# Fitting a minibinder to a response regulatory domain

The surface covered by the binder runs along a helix bearing both acidic and hydrophobic side chains, then across a neighboring loop to the start of another helix. It belongs to a response regulatory domain-containing protein from Burkholderiaceae. All structures and outcomes here are computed, not measured.

Target sequence: MDVLVVEDNDVVADSLAFLLDCYGHRTTLVEDGESALSLLGCRAFELVLLDENLPGIKGSAVARSIVNTPFADRPFIVSMTGDSDDGGLTRLFDVCLQKPFSLEALLQVIEDAQGCGDASTLLAA

Starting binder, 92 residues: GPVSEEEREEFLAQLKVNGWPLLGEGGDPGDPEDRRRAEREKRRAERSTPEERRRFRELMARLSQEEKREVLEEMARDFRRAARERRRARAA

Computed backbone of the complex, before any changes:
């Protein structure tokens, strides 16, 4: 998969890139919401990992822009958040990962983004 | 290219510093001791220099996919064991 990682902490971003590379995914790293929106306007991604605590534009604003984009891209949208109360933001994200999250939880999200857990795919087989 | 055993161990050590202070500790965010530990590990990871991060990426590009998975599994196993030992110590 082509994955966009929006994370301002270089160490976290490098670790996510290593994990995704272990599973054969291509990772693009950006450190803020403005850069994320710019890339989403000119490239397709299958998965977007969004840190909620971005400088400037918040992760929810990036997610809202993706959802409101007509027909071009429907990436799987994951929030990485420190808050237990999402304030109703779950409608913008396909999954919310609360920090600190386990390696297993992240791997499950990646698998879900690939559609391997899609019930309609399993029924069609 | 092939990565020496010494280079593999260098990569694993750096991965443990970089990888999981925020992601894979298995800590309880409501527990003050777990929060303090996570903060100490984050500060340790933030001390990585740009040169160390560049070397990490260079070694990553040279590892085979099998070697990458082996290193990741070794790290994950060590983190799970440490988290289990911490929980056992508190339960006692």
């Amino acid at each position: 998969m082509d994955v966009l990682v929006v994370e301002d902490n270089d160490v976290v971003a490098d670790s996510l890139a290593f994990l995704l590379d272990c599973y054969g995914h291509r990772t693009t790293l950006v450190e803020d919401g403005e850069s994320a929106l710019s890339l989403l306007g000119c490239r397709a991604f299958e998965l977007v990992l969004l840190d909620e605590n971005l400088p400037g534009i918040k992760g929810s604003a990036v997610a809202r822009s993706i959802v409101n984009t007509p027909f071009a891209d429907r990436p799987f949208i994951v929030s990485m958040t420190g808050d237990s109360d999402d304030g109703g933001l779950t409608r913008l994200f396909d999954v919310c990962l609360q920090k600190p999250f386990s390696l297993e939880a992240l791997l499950q999200v990646i698998e879900d983004a690939q559609g391997c857990g899609d019930a309609s795919t399993l029924l069609a087989a | 290219g092939p990565v020496s055993e010494e280079e593999r161990e260098e990569f694993l050590a750096q991965l443990k510093v970089n990888g999981w202070p925020l992601l894979g500790e298995g800590g309880d965010p409501g527990d003050p001791e777990d929060r303090r530990r996570a903060e100490r590990e984050k500060r340790r990871a933030e001390r990585s220099t740009p040169e160390e991060r560049r070397r990490f990426r260079e070694l990553m590009a040279r590892l085979s996919q099998e070697e990458k998975r082996e290193v990741l599994e070794e790290m994950a196993r060590d983190f799970r064991r440490a988290a289990r030992e911490r929980r056992r110590a508190r339960a006692a």

Each step mutates the reference, meaning the best design so far, and is compared with it.

## Step 1. L72D

Does L72D reduce the binder's predicted affinity for the target?

Yes, severely, and the starting design remains the reference. Leu72, in the binder's fourth helix, rests against target Phe18, Leu19, Cys22, Tyr23 and Leu103. With aspartate, the binder cannot be placed reliably, probably because burying a charge in this hydrophobic patch is costly.

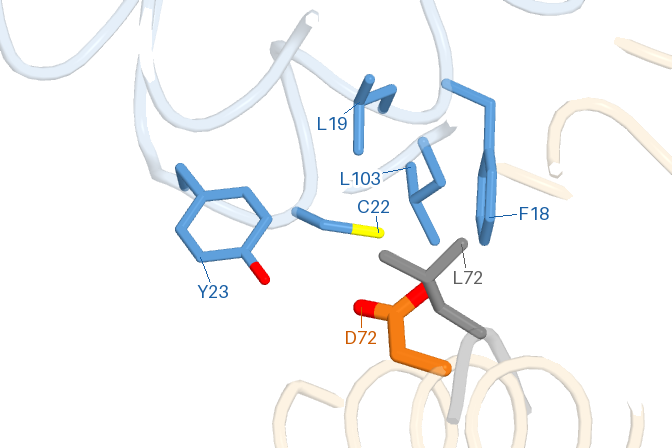
L72D laid onto the earlier pose, with the old side chain gray, the new one orange, and target Phe18, Leu19, Cys22, Tyr23 and Leu103 blue. The close-ups each come from a single predicted structure, whose polar contacts are dashed; some don't hold up in repeat predictions, and the text doesn't count them.

## Step 2. G27Y

How does G27Y rate: helpful, harmful or neutral?

It is predicted to help, and becomes the reference. Gly27, in a binder loop, has no steady contact, whereas tyrosine lies against target Pro100. Aromatic rings pair well with proline, which may explain the gain. Neighboring contacts also rearrange: binder Pro29 leaves target Pro100, and binder Pro21 gains a backbone hydrogen bond with target Phe101.

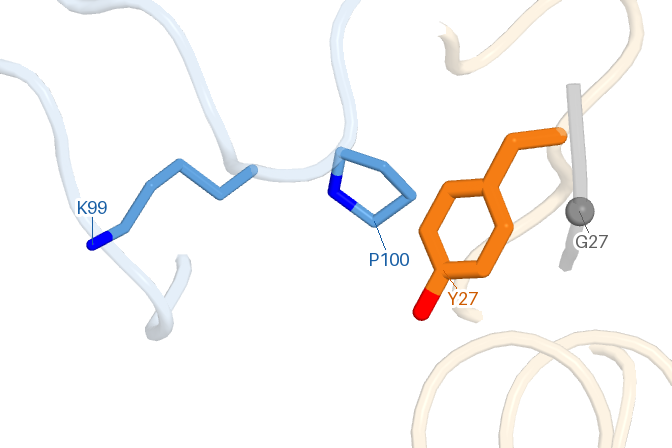
G27Y beside target Lys99 and Pro100.

## Step 3. P21L

Does binding get worse or better with P21L?

Most likely neither, by the prediction, so proline stays. In the binder's first helix, Pro21 touches target Val12 and Lys99. Leucine also reaches the target's Leu16 and Phe101 and keeps the backbone hydrogen bond, but the extra packing brings no evident benefit.

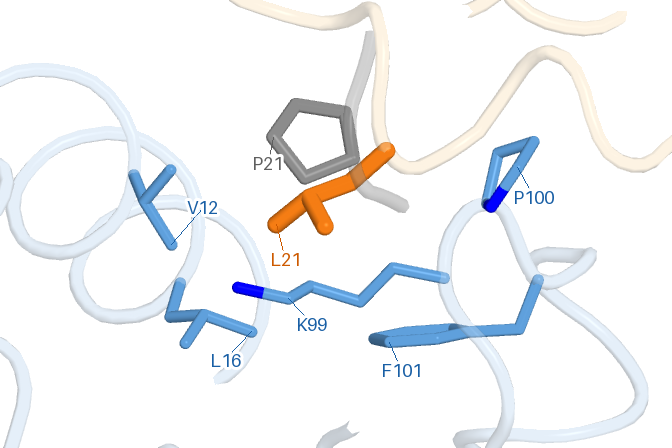
P21L among target Val12, Leu16, Lys99, Pro100 and Phe101.

## Step 4. F11E

Does F11E weaken binding?

Yes, predicted binding falls, and the reference stands. Phe11, in the binder's first helix, leans on target Phe18, while glutamate finds no lasting partner. The lost contact need not be the cause: a negative charge near a hydrophobic cluster may be the real burden.

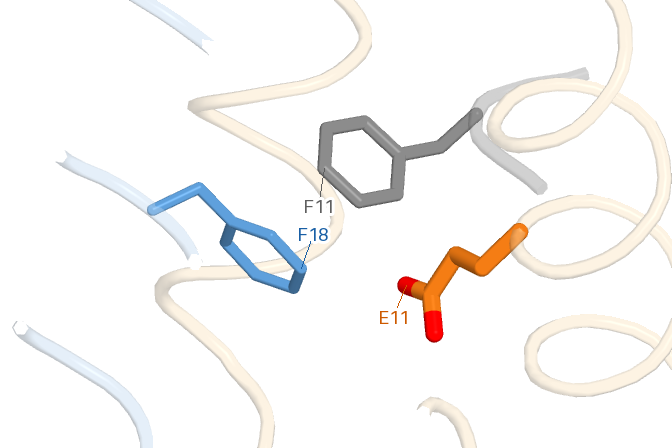
F11E near target Phe18.

## Step 5. R57I

Does R57I help, hurt or make no difference?

It is predicted to be neutral and is not kept. Arg57, in the binder's third helix, lies against target Asp14 and forms a salt bridge with it. Isoleucine retains only the packing. Either the bridge contributes little, or new contacts elsewhere, such as binder Trp20 with target Pro100, compensate.

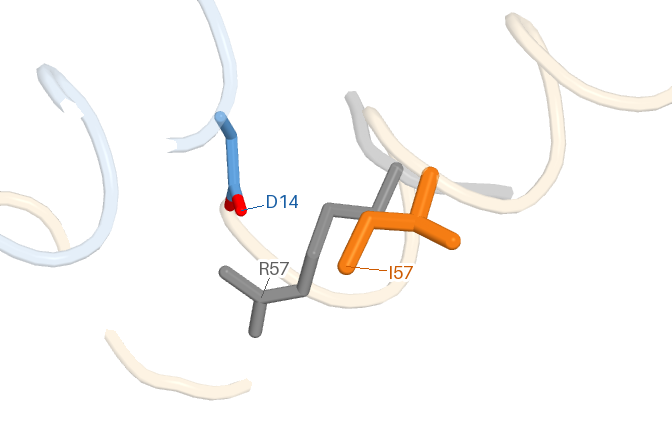
R57I beside target Asp14.

## Step 6. L22V and L72Y

Is binding worse or better with L22V and L72Y together?

Worse, the prediction suggests, so neither is adopted. In the binder's first helix, Val22 keeps target Phe101 but trades Leu19 for Ser15 and Leu16. Binder Tyr72 gains target Phe18 but loses Cys22 and Tyr23. The bulkier ring may fit poorly, though this pair alone cannot assign the blame.

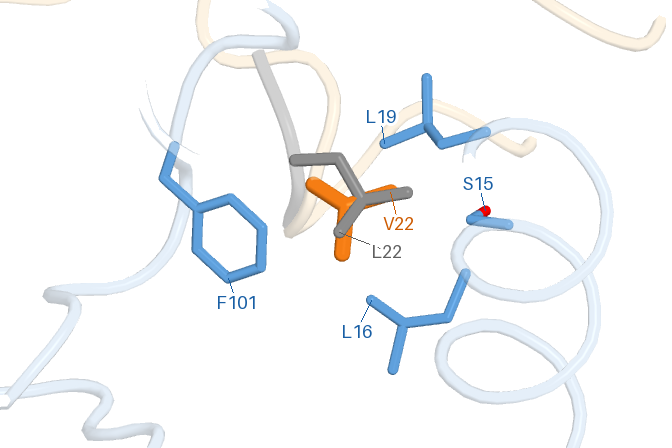
L22V with target Ser15, Leu16, Leu19 and Phe101.

## Step 7. F11A

Does F11A lower affinity for the target?

No, computed affinity is about the same, and the reference is unchanged. Like glutamate, alanine at binder position 11 gives up target Phe18. That contact therefore looks dispensable, which points to glutamate's charge as the trouble in step 4.

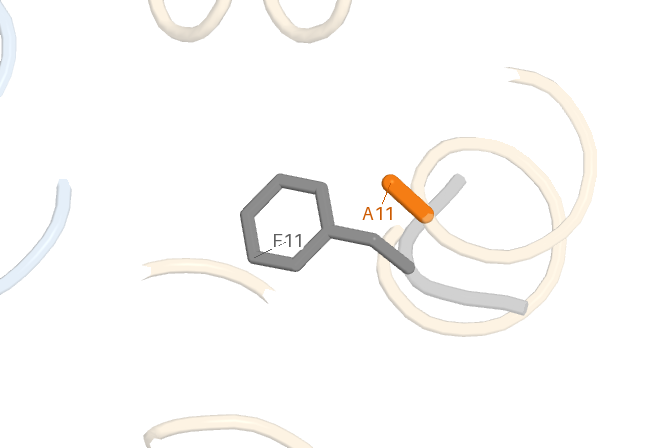
F11A with the old binder laid onto the new pose and no target residue close enough to draw.

## Step 8. K68E

Is K68E helpful, harmful or neutral?

It is predicted to be very harmful, so lysine stays. Lys68, in the binder's fourth helix, lies across target Phe18 and forms a salt bridge with target Asp21. The glutamate variant yields no trustworthy pose, plausibly because attraction to that aspartate turns into repulsion.

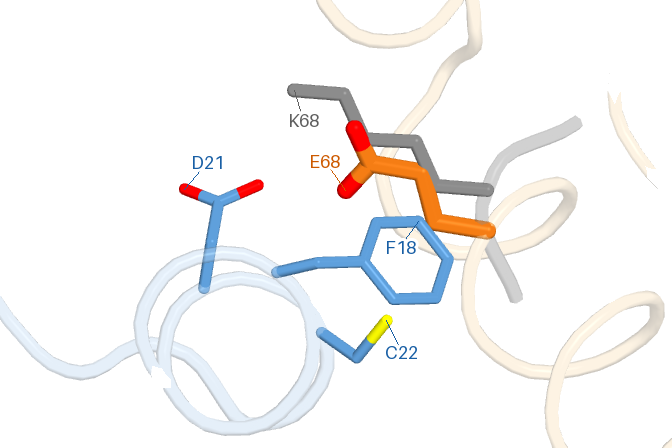
K68E near target Phe18, Asp21 and Cys22.

## Step 9. M60W

Does M60W make binding worse or better?

Worse, as modelled, and it is set aside. Met60, in the binder's third helix, touches target Phe18. Tryptophan adds target Cys22 and a hydrogen bond to target Asp21, but binder Phe11 and Pro21 lose contacts, including the backbone bond to target Phe101. The large ring may push the first helix out of place.

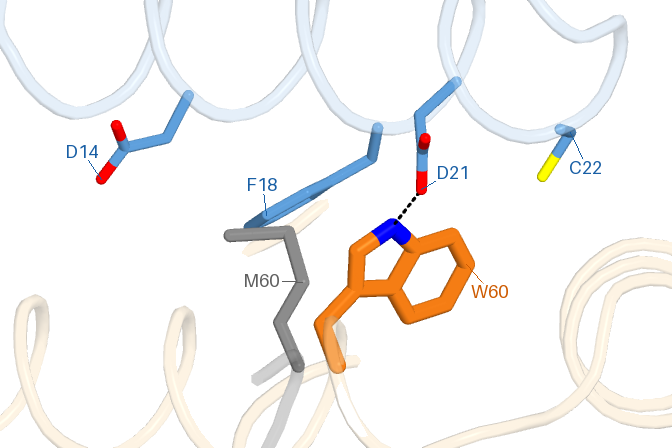
M60W with target Asp14, Phe18, Asp21 and Cys22.

## Step 10. P29L

Does P29L reduce affinity?

Yes, it is expected to, and the reference holds. Pro29, in the binder's loop, rests on target Gln98. Leucine moves to target Pro100, which binder Tyr27 no longer contacts. Competition for that spot, or the loss of proline's stiffness, could explain the decline.

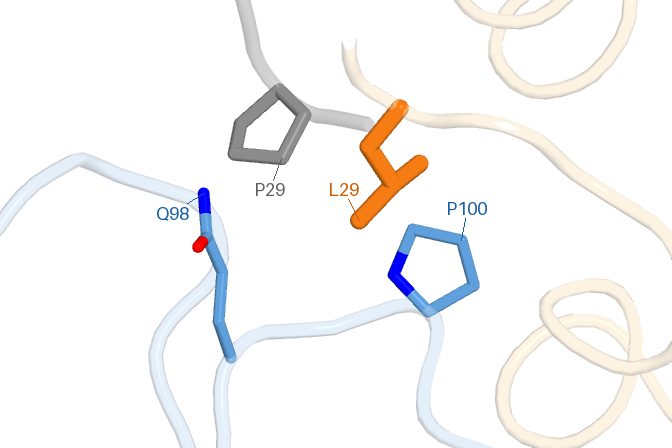
P29L beside target Gln98 and Pro100.

## Step 11. L22V

How does L22V rate alone: helpful, harmful or neutral?

It computes as neutral, so leucine stays. Valine preserves leucine's contacts with target Leu19 and Phe101, adds target Leu16, and takes over binder Pro21's backbone bond to Phe101. Either hydrophobic side chain seems adequate, making L72Y the likelier cause of the loss in step 6.

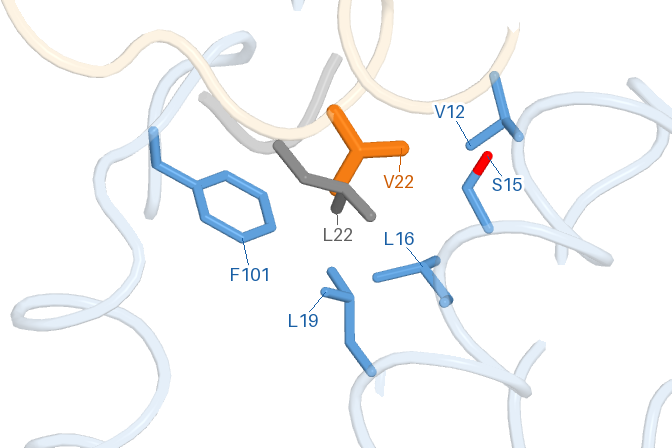
L22V among target Val12, Ser15, Leu16, Leu19 and Phe101.

## Step 12. L23D

Does binding get worse or better with L23D?

Better, by the prediction, and this variant becomes the reference. Both leucine and aspartate at this binder loop position only graze target Pro100 and Phe101, so their own contacts do not explain the gain. The loop may settle differently, since binder Trp20 now meets target Pro100 and binder Tyr27 reaches target Gln98.

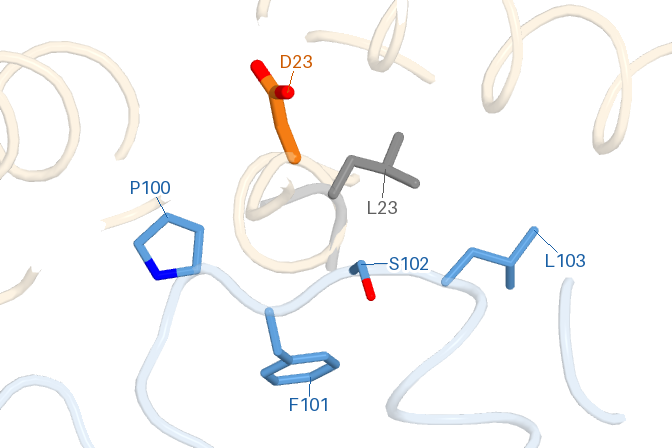
L23D near target Pro100, Phe101, Ser102 and Leu103.

## Step 13. G19A and Q65E

Do G19A and Q65E together reduce affinity?

No, they raise predicted affinity, and both enter the reference. Binder position 19 brushes target Ser15 before and after. In the binder's fourth helix, Gln65 hardly reaches target Asp21, and glutamate puts a like charge near it, normally a drawback. Alanine may steady the first helix, but the contacts do not explain the gain, and neither mutation can be credited alone.

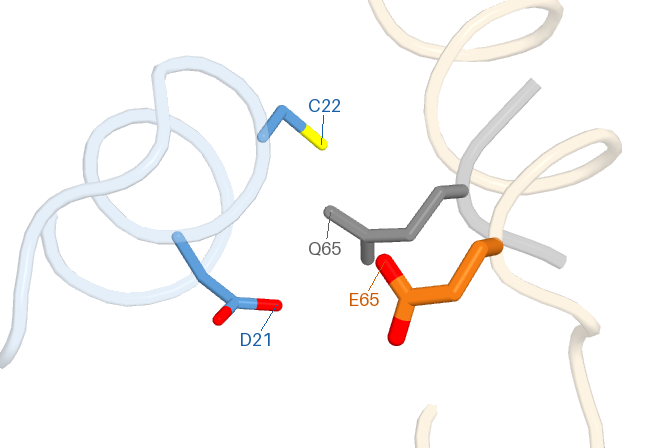
Q65E near target Asp21 and Cys22.

## Step 14. K68I

Does K68I help, hurt or change nothing?

It hurts predicted binding and is dropped. Isoleucine keeps the contact with target Phe18 and adds target Cys22, but cannot form lysine's salt bridge to target Asp21. Together with step 8, this suggests that positive charge matters more here than added hydrophobic surface.

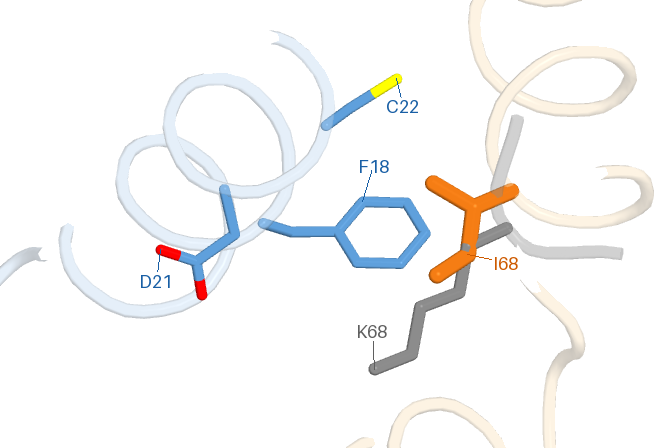
K68I with target Phe18, Asp21 and Cys22.

## Step 15. E46Q

Is binding worse or better with E46Q?

Most likely neither, as computed, so the reference stays. Glutamate and glutamine at this position in the binder's second helix both just skim target Asn9. With so little contact, the charge appears unimportant.

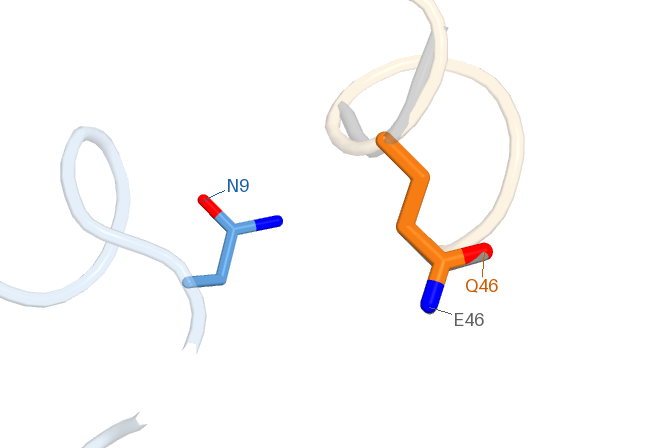
E46Q near target Asn9.

## Step 16. R53A

Does R53A weaken binding?

No, it strengthens predicted binding and joins the reference. Arg53, in the binder's third helix, forms a salt bridge with target Asp10 and touches target Val11, while alanine scarcely reaches either. However, binder Ser48 now meets target Val11, binder Phe56 meets target Asp14, and binder Asn18 makes a backbone hydrogen bond to target Ser15. A small side chain may let the surfaces sit closer.

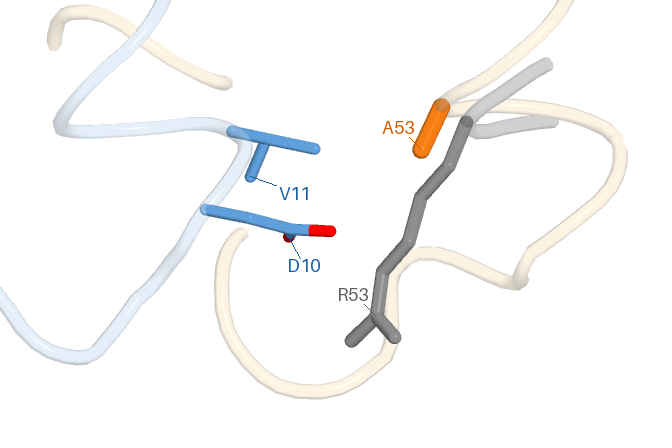
R53A beside target Asp10 and Val11.

## Step 17. A19T and P21D

Are A19T and P21D together helpful, harmful or neutral?

They are predicted to be harmful, and neither is kept. Binder Thr19, like alanine, only brushes target Ser15. Binder Asp21 gains a salt bridge with target Lys99 but loses proline's packing against target Val12 and Phe101. The lost hydrophobic contact may outweigh the bridge, or threonine may suit the helix poorly; their effects are not separated.

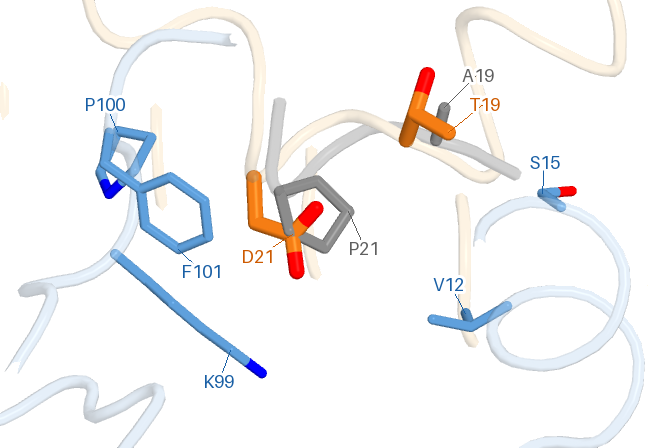
P21D and A19T with target Val12, Ser15, Lys99, Pro100 and Phe101.

## Step 18. A53M

Does binding get worse or better with A53M?

Far worse, the prediction says, so alanine stays. Methionine reaches target Val11 and Asp14, but binder Ser48, Phe56 and Arg57 lose their packing against those same residues. As with arginine, a long side chain here seems to hold its neighbors off the target.

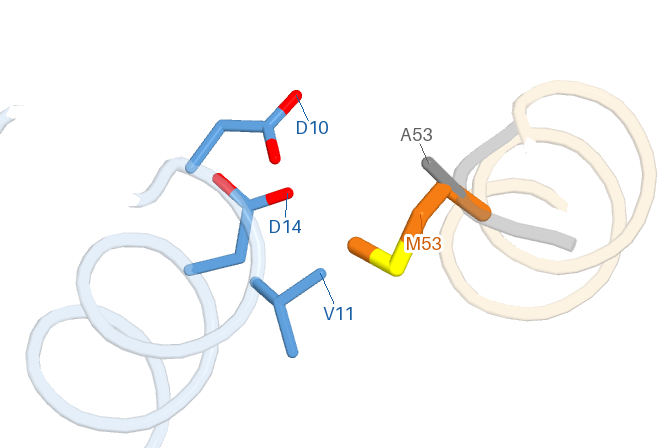
A53M near target Asp10, Val11 and Asp14.

## What this target wants

The best design is the reference from step 16. It carries G19A, L23D, G27Y, R53A and Q65E, has a confidently modelled interface, and is predicted to bind far better than the start.

Its sequence: GPVSEEEREEFLAQLKVNAWPLDGEGYDPGDPEDRRRAEREKRRAERSTPEEARRFRELMARLSEEEKREVLEEMARDFRRAARERRRARAA

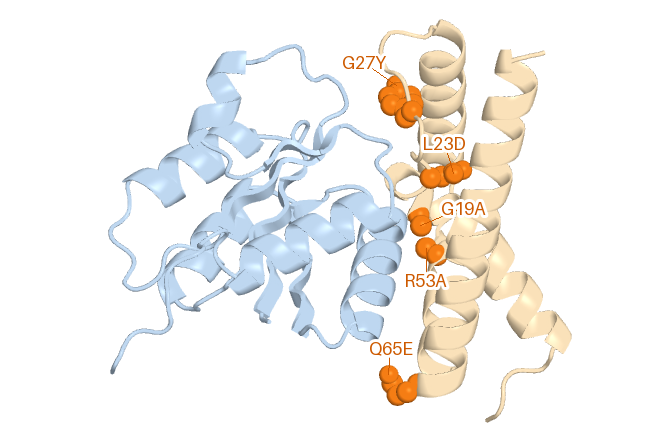
The final complex, with the target pale blue, the binder pale orange and side chains that differ from the start as orange spheres.

Along the target's helix, the predictions favor binder Leu72 on the hydrophobic patch of Phe18, Leu19, Cys22 and Tyr23, and a positive side chain at binder position 68 near target Asp21. They prefer methionine to tryptophan at binder position 60, and a small residue at 53, even at the price of a salt bridge.

Along the target's loop from Gln98 to Phe101, they favor nonpolar residues at binder positions 21 and 22, backbone hydrogen bonding to target Phe101, tyrosine at binder position 27 and proline at 29. Binder Asp23 and the pairing of Ala19 with Glu65 are also favored, for less clear reasons.

Binder positions 11, 46 and 57 each tolerate a substitution. The predictions argue against negative charge at binder positions 11, 68 and 72, and against added bulk at 53, 60 and probably 72, where new contacts come at the expense of existing ones.